The target was an ABM domain-containing protein from Candidatus Tectomicrobia.

Target sequence: MLTFTAKLTIKAGYEDEFECIMRMAVPKVREEPGNHAYIFHRSTDNPRVFMFYEVYENEEAFTAHRAHLKEMGIDLRALLDGSPALEFYEKLL

Starting nanobody, numbered sequentially along the chain: QVQLVESGGGLVQPGRSLRLSCAASGYISRYAQMAWYRQAPGKQRELVASIYGTFYPDYADSVKGRFTISRDNGKNTVYLQMNSLKPEDTAVYYCNVDRGKYWGQGTQVTVSS

Computed backbone of the complex, before any changes:
Amino acid sequence: MLTFTAKLTIKAGYEDEFECIMRMAVPKVREEPGNHAYIFHRSTDNPRVFMFYEVYENEEAFTAHRAHLKEMGIDLRALLDGSPALEFYEKLL
Amino acid sequence: QVQLVESGGGLVQPGRSLRLSCAASGYISRYAQMAWYRQAPGKQRELVASIYGTFYPDYADSVKGRFTISRDNGKNTVYLQMNSLKPEDTAVYYCNVDRGKYWGQGTQVTVSS
């Protein structure tokens, strides 16, 4: 299992557009055979900061997820302020 | 403590290729972010490409489709394959680990006729 959090900072003024896009995308991501979790969060402190909790079967499944986002026409780079910050975790229980 | 050593820079003509390497000493998690930044004279250092593990690359728009970042599986070496080089790619290229935590000394890339 590949488990990580992805923290995204969105360009000022694009927060609602990003949220709208991802609210439509999240159910479709959860349909990916290799996706085990895809949970969308907004920071309580900074309205431009969002976080995804993500679990994939393996690296190949995550690569398929990235291709799926591209197929849906989702270009997160256009909305991001900087790069996504990922933190990886090992499931202990 | 991690030390980073870049290599592969040089002087090349426009349209040619170069391959940069960065070897890290010390412990780096297999999922740690490794990246290439560049700094041209009088400009701020900018992200060129980054990779998490061996499987999640990301690129600046100015190099997308021309540059490829890669990391050897289980190794502490990151590469930047630079194809179709342009004069505007001229800069000192810096290896970075863990989003600014560790930096190399830089390697000069000069693209000129």
């Amino acid at each position: 299992m590949l488990t990580f959090t992805a923290k995204l900072t969105i360009k000022a003024g694009y927060e609602d557009e990003f949220e709208c896009i991802m609210r439509m995308a999240v159910p479709k991501v959860r349909e990916e055979p290799g996706n085990h979790a895809y949970i969308f969060h907004r920071s309580t402190d900074n309205p431009r900061v969002f976080m995804f909790y993500e679990v994939y079967e393996n690296e190949e499944a995550f690569t398929a997820h990235r291709a799926h986002l591209k197929e849906m026409g989702i270009d997160l780079r256009a909305l991001l302020d900087g790069s996504p910050a990922l933190e990886f975790y090992e499931k202990l229980l | 403590q991690v030390q980073l050593v870049e290599s592969g820079g040089g002087l090349v003509q426009p349209g040619r290729s170069l391959r940069l390497s960065c070897a890290a000493s010390g412990y780096i998690s297999r999922y740690a972010q490794m990246a290439w930044y560049r700094q041209a004279p009088g400009k701020q250092r900018e992200l060129v490409a980054s990779i998490y593990g061996t499987f999640y690359p990301d690129y600046a728009d100015s190099v997308k489709g021309r540059f490829t970042i890669s990391r050897d599986n289980g190794k502490n070496t990151v590469y930047l394959q630079m194809n179709s080089l342009k004069p505007e790619d001229t800069a000192v290229y810096y290896c970075n680990v863990d989003r600014g935590k560790y930096w190399g000394q830089g390697t000069q890339v000069t693209v000129s006729s």

All structures, and all gains and losses in binding, were computed rather than measured.

## Mutant 1: Y31S and Y59Q

Together, Y31S in CDR1 and Y59Q in CDR2 were predicted to weaken binding greatly. Binder Y31 had rested on target L2 and F88, while Y59 only grazed target R77. The mutant could not be placed reliably on the target. Losing the ring at 31 was a plausible cause, though neither edit was tested alone.

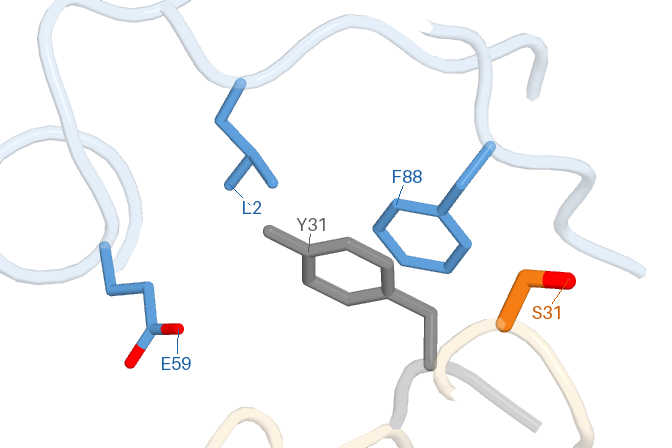
Y31S overlaid on the parent pose near target L2, E59 and F88, with the old side chain gray, the new one orange and target residues blue. Only one of the repeated predictions is pictured each time, with dashes for its possible hydrogen bonds; the description keeps to bonds found in a majority of the models.

## Mutant 2: Q33E and D58Y

After Q33E in CDR1 and D58Y in CDR2, the modelled interface was more stable. Binder D58 had only brushed target S83 and P84, whereas Y58 lay against the loop formed by G82, S83 and P84. A broad ring probably suited this uncharged surface, and E33 made only marginal contact with target S83, but the credit could not be divided. Both edits entered the parent sequence, the design on which further edits were made.

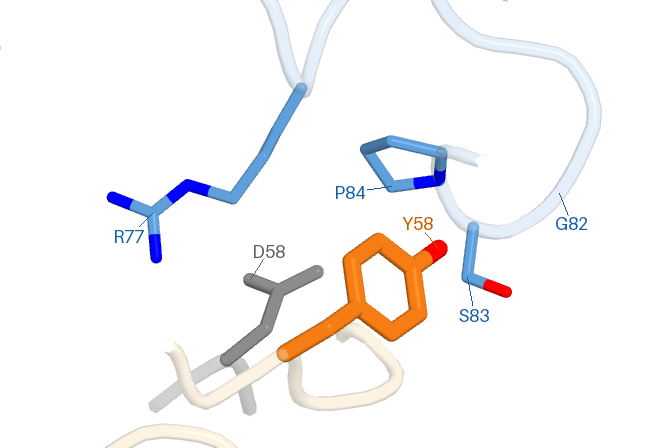
D58Y beside target R77, G82, S83 and P84.

## Mutant 3: F55E

Next to the parent sequence, the CDR2 mutant F55E was predicted to bind far worse. Binder F55 had packed against target L2, E59, F62 and F88, and without it no dependable pose emerged. Glutamate presumably fitted poorly because it brought a negative charge into a largely hydrophobic patch, beside an acidic residue.

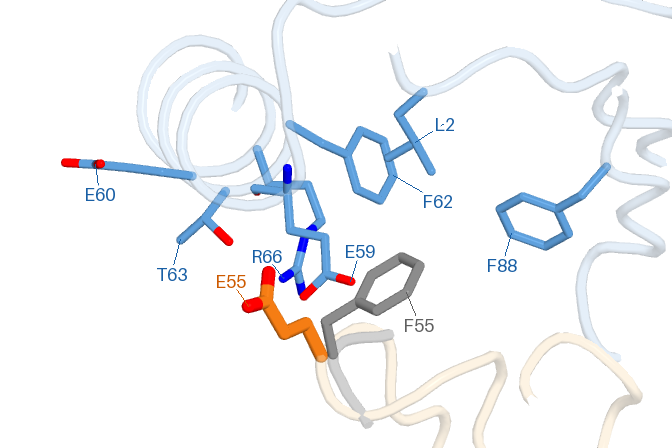
F55E overlaid on the parent pose, among target L2, E59, F62 and F88.

## Mutant 4: P57W

The CDR2 mutant P57W, modelled with the target, was seemingly a stronger binder, and became the parent sequence. Proline had skimmed target R66, and tryptophan only lightly touched R66 and R77. The gain may have arisen nearby: binder L47, Y56 and Y58 picked up packing with target S83, F4 and L80, respectively, although some contacts with R66 and a hydrogen bond to S83 were lost.

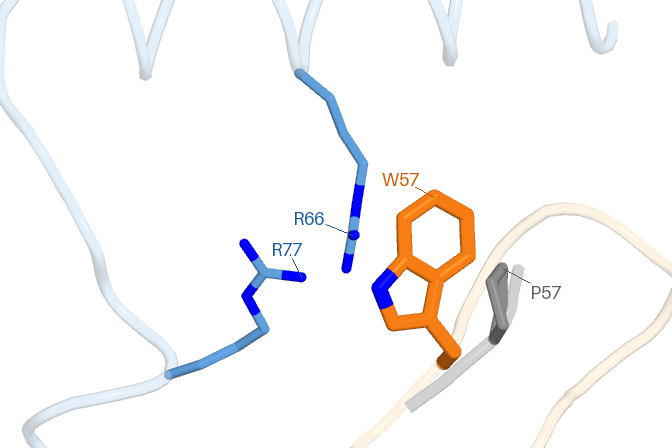
P57W beside target R66 and R77.

## Mutant 5: F55M

Introducing F55M lowered the predicted affinity. Methionine reached the same target residues, L2, E59, F62 and F88, and its backbone hydrogen-bonded to target R66, but binder Y56 lost target F4. The contacts alone did not explain the decline well; a flexible chain may have filled the aromatic patch less snugly than a flat ring.

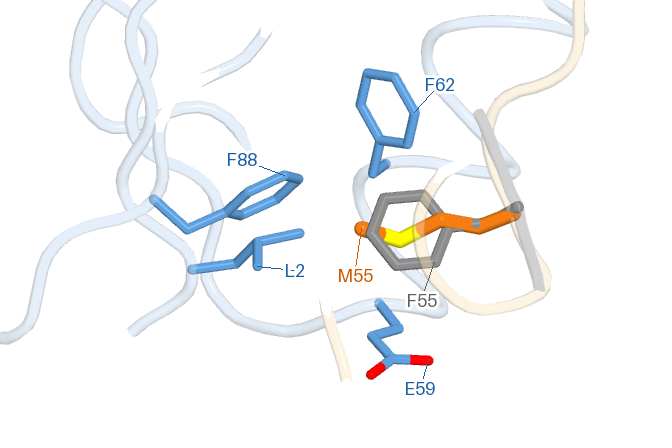
F55M among target L2, E59, F62 and F88.

## Mutant 6: Y52I

Versus the parent sequence, Y52I in CDR2 was computed to bind far worse. Isoleucine still packed on target L86 and F88 but could not reproduce the tyrosine's hydrogen bonds to the backbone of P84 and L86. Binder Y56 also lost target F4. The missing ring, the missing hydroxyl or both could have been responsible.

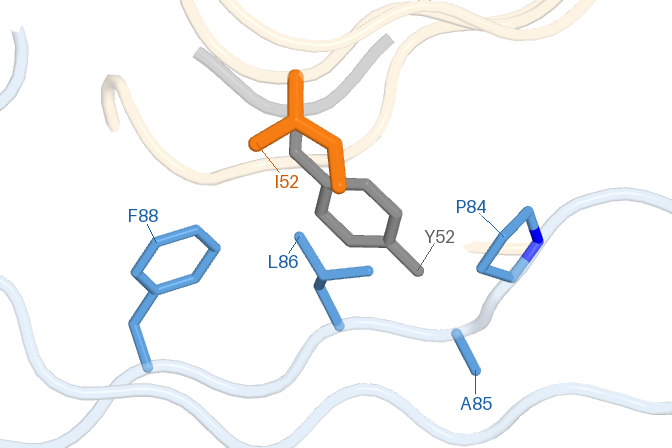
Y52I beside target P84, A85, L86 and F88.

## Mutant 7: Y56F and R99L

Y56F in CDR2 with R99L in CDR3 was predicted to weaken binding sharply. Binder Y56 had packed on target F4, F62, P84 and L86, and R99 on target A85. The pair removed a hydroxyl and a positive charge, but with no trustworthy model of the complex, the loss could not be traced to either.

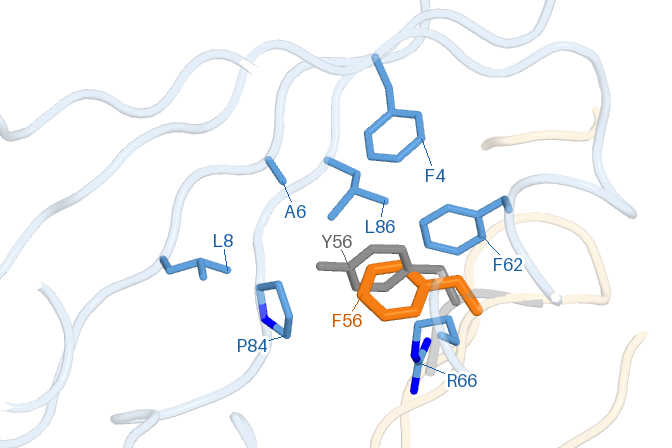
Y56F near target F4, F62, P84 and L86.

## Mutant 8: Y58D

After Y58D, the modelled interface was much less stable. Tyrosine had covered target L80, G82, S83 and P84 and hydrogen-bonded to the G82 backbone. Aspartate traded these for a salt bridge with target R77, and the bridge from binder D61 to target K11 disappeared. This reversal isolated the value of Y58, suggesting that covering the loop mattered more than pairing charges with R77.

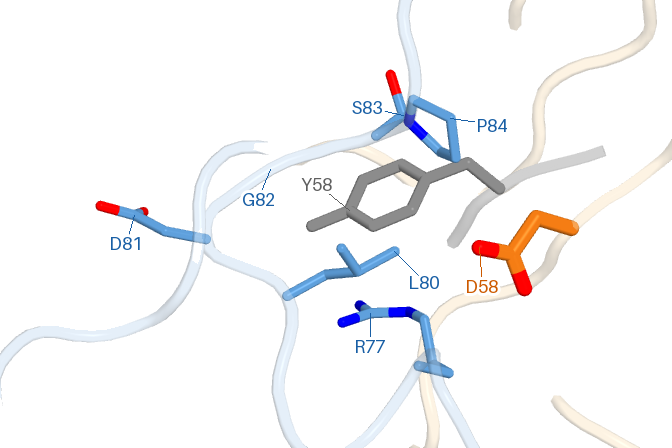
Y58D near target R77, L80, G82, S83 and P84.

## Mutant 9: Y56F and W57P

Next to the parent sequence, the mutant combining Y56F and W57P was expected to bind worse. Binder F56 kept target F62, P84 and L86 but exchanged F4 for R66, while P57 only skimmed R66. The packing gained in mutant 4 was undone, so restoring proline might have accounted for the decline without any cost from Y56F.

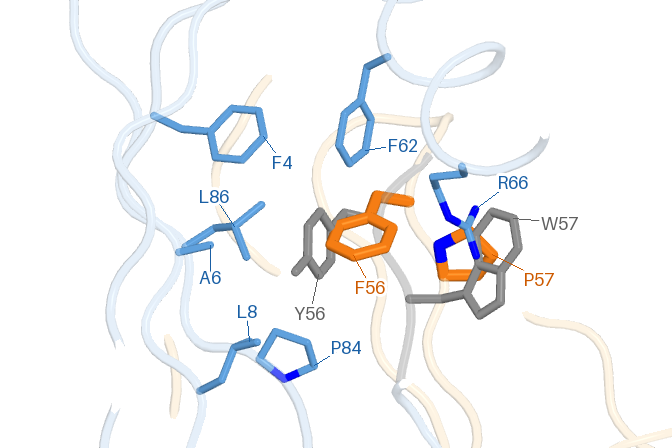
The Y56F and W57P mutant, with target F4, F62, R66, P84 and L86 drawn.

## Mutant 10: Y52W and Y59E

Modelled with the target, the mutant carrying Y52W and Y59E was seemingly a stronger binder, and became the parent sequence. Binder W52 gave up the tyrosine's hydrogen bonds but packed on target P84 as well as L86 and F88. Binder E59 just reached target R77, where tyrosine had made no lasting contact. Either edit could have helped. Read alongside Y52I, the result suggested that a large ring at 52 mattered more than those hydrogen bonds.

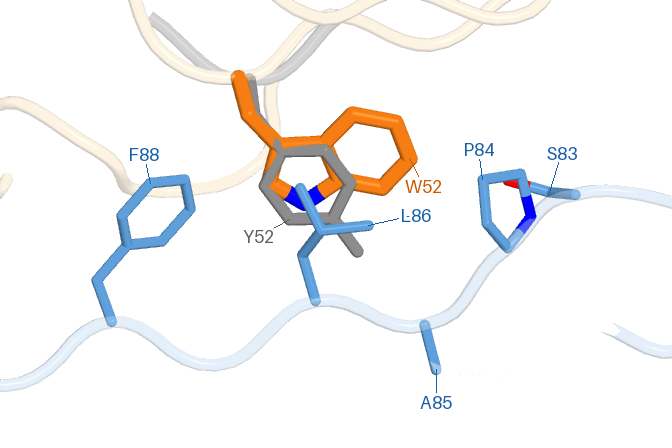
Y52W beside target P84, A85, L86 and F88.

## Mutant 11: F55L and Y58R

Introducing F55L and Y58R greatly lowered the predicted affinity and left no reliable pose. Binder F55 had occupied the patch around target F62 and F88, and Y58 had covered the target loop from L80 to P84. Leucine stayed hydrophobic and arginine was long, but neither offered an aromatic face. Their separate costs were unknown.

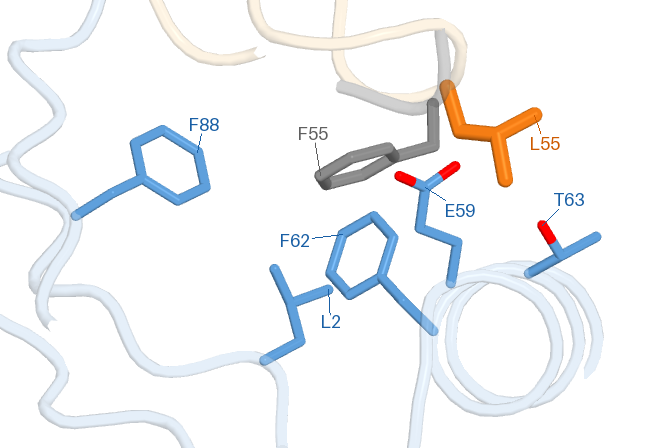
F55L overlaid on the parent pose near target L2, E59, F62 and F88.

## Mutant 12: Y31V and R99N

Versus the parent sequence, Y31V with R99N was computed to bind worse. Binder Y31 had packed on target L2 and F88 and hydrogen-bonded to target E59; the shorter valine kept only F88. Binder N99 lost the arginine's faint contact with target A85. More contact was lost at 31, making it the likelier cause.

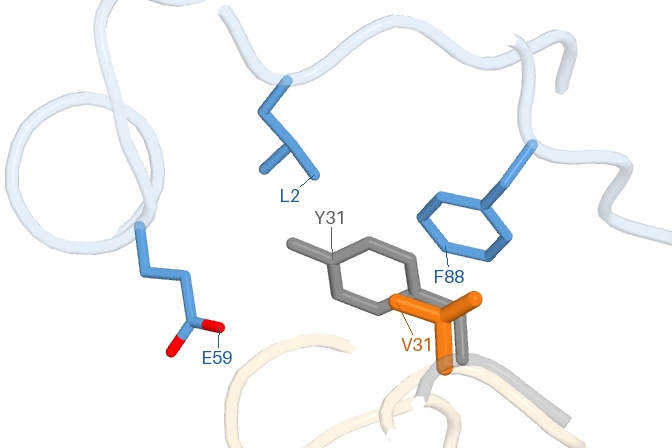
Y31V near target L2, E59 and F88.

## Mutant 13: Y31F and W57E

Y31F with W57E was predicted to weaken binding greatly. Binder F31 kept target L2 and F88 but had no hydroxyl for target E59. In this parent sequence, W57 had packed on target R66 and R77, as indole rings often do with arginines. Glutamate replaced that packing with a salt bridge to R66, which apparently could not make up for the combined losses.

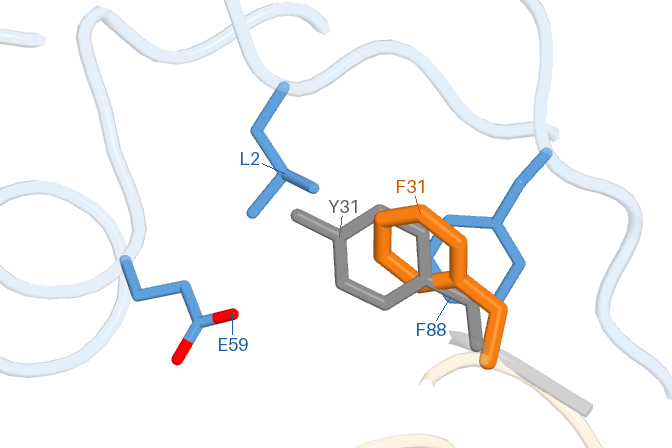
Y31F near target L2, E59 and F88.

## Mutant 14: Y31M and W57E

After Y31M and W57E, the modelled interface was much less stable. Binder M31 retained only target F88, and E57 merely grazed target R66 and R77. As in mutant 13, new contacts from binder S50 and W52 to the target's S83–A85 stretch did not compensate. Both mutants lacked the hydroxyl at 31 and the ring at 57, so those effects stayed entangled.

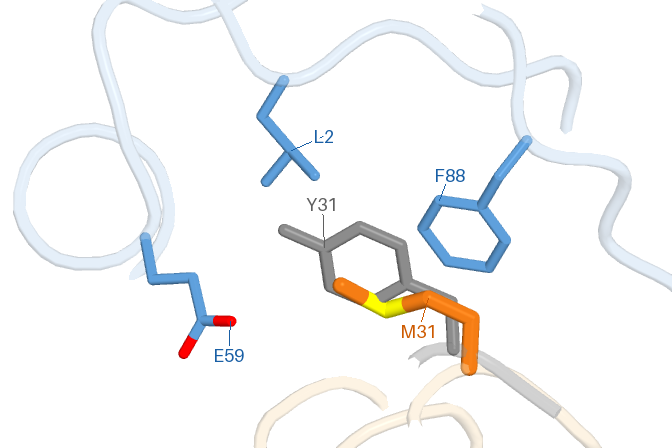
Y31M near target L2, E59 and F88.

## Mutant 15: Y56S

Next to the parent sequence, Y56S was expected to bind far worse, and its placement on the target was uncertain. Binder Y56 had packed on target F4, F62 and L86. Serine kept a hydroxyl but was probably too small to reach these hydrophobic side chains, which pointed to the importance of the ring.

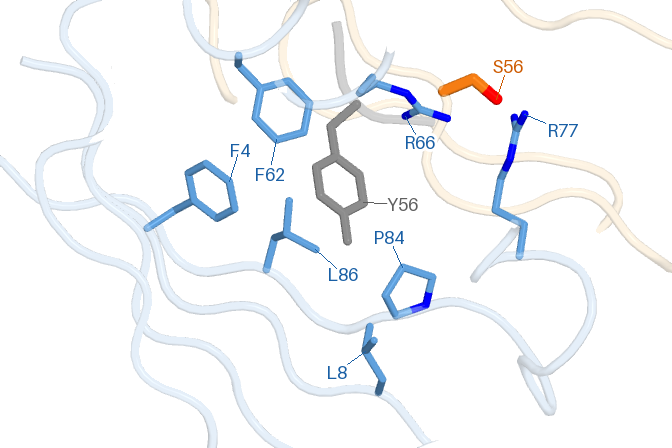
Y56S overlaid on the parent pose near target F4, F62 and L86.

## Mutant 16: F55Y and Y58N

In modelling, the mutant with F55Y and Y58N was seemingly a far weaker binder, with no convincing pose. Asparagine removed the ring that had covered target L80 to P84, while tyrosine added a hydroxyl at the patch around target L2, F62 and F88. Since Y58D alone had been very costly, this result could not show whether position 55 tolerated tyrosine.

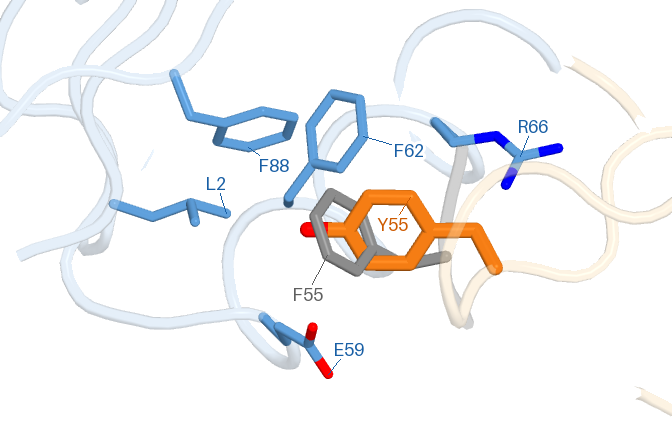
F55Y near target L2, E59, F62 and F88.

## Mutant 17: Y56D and Y58Q

Introducing Y56D and Y58Q sharply lowered the predicted affinity, and the complex could not be modelled with confidence. Binder Y56 had engaged target F4, F62 and L86, and Y58 the target loop around G82. Smaller polar side chains presumably covered neither surface, in keeping with Y56S and Y58D.

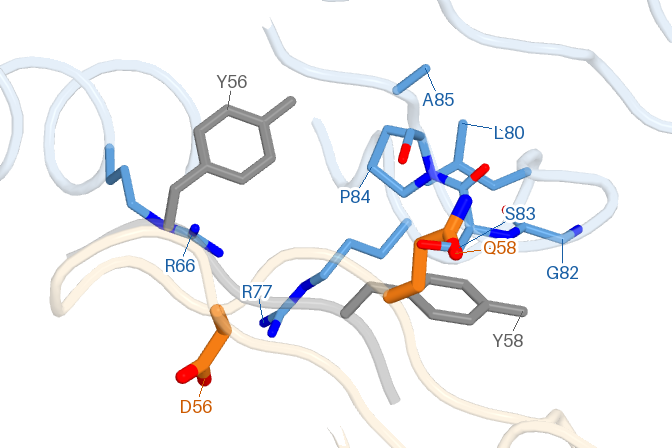
The Y56D and Y58Q mutant overlaid on the parent pose, with target R66, R77, L80, G82, S83 and P84 drawn.

## What the target wanted

The best design overall was mutant 10, carrying Q33E, Y52W, P57W, D58Y and Y59E. It was predicted to bind far better than the starting nanobody, with a confidently modelled interface.

Final sequence: QVQLVESGGGLVQPGRSLRLSCAASGYISRYAEMAWYRQAPGKQRELVASIWGTFYWYEADSVKGRFTISRDNGKNTVYLQMNSLKPEDTAVYYCNVDRGKYWGQGTQVTVSS

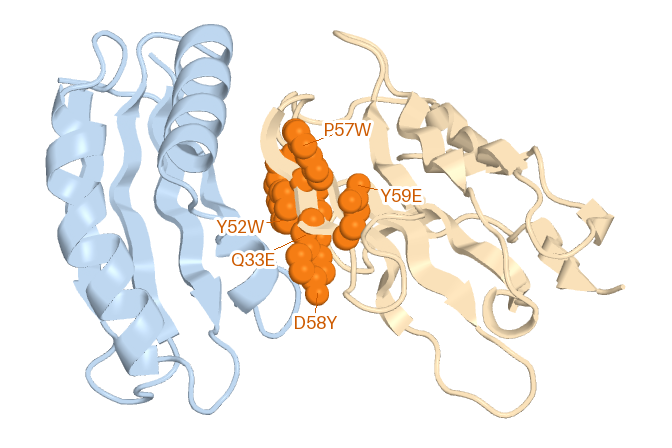
The final complex, with the target pale blue, the binder pale orange and side chains that differ from the start as orange spheres.

The predictions favored an aromatic CDR2. Binder position 55 preferred phenylalanine against target L2, F62 and F88, while 52 and 56 suited large rings against the adjoining surface around target L86. Tryptophan at 57 lay on target R66 and R77, and tyrosine at 58 covered the target's L80–P84 loop. In CDR1, Y31 combined packing with a hydrogen bond to target E59, though it was never edited alone.

In the framework, binder L47 packed on target S83, and D61 and K64 formed salt bridges with target K11 and D75, but these positions went untested. The separate contributions of binder E33 and E59 also remained unknown.

The predictions argued against replacing the interface rings with small, aliphatic or charged side chains, even where a salt bridge to a target arginine could form.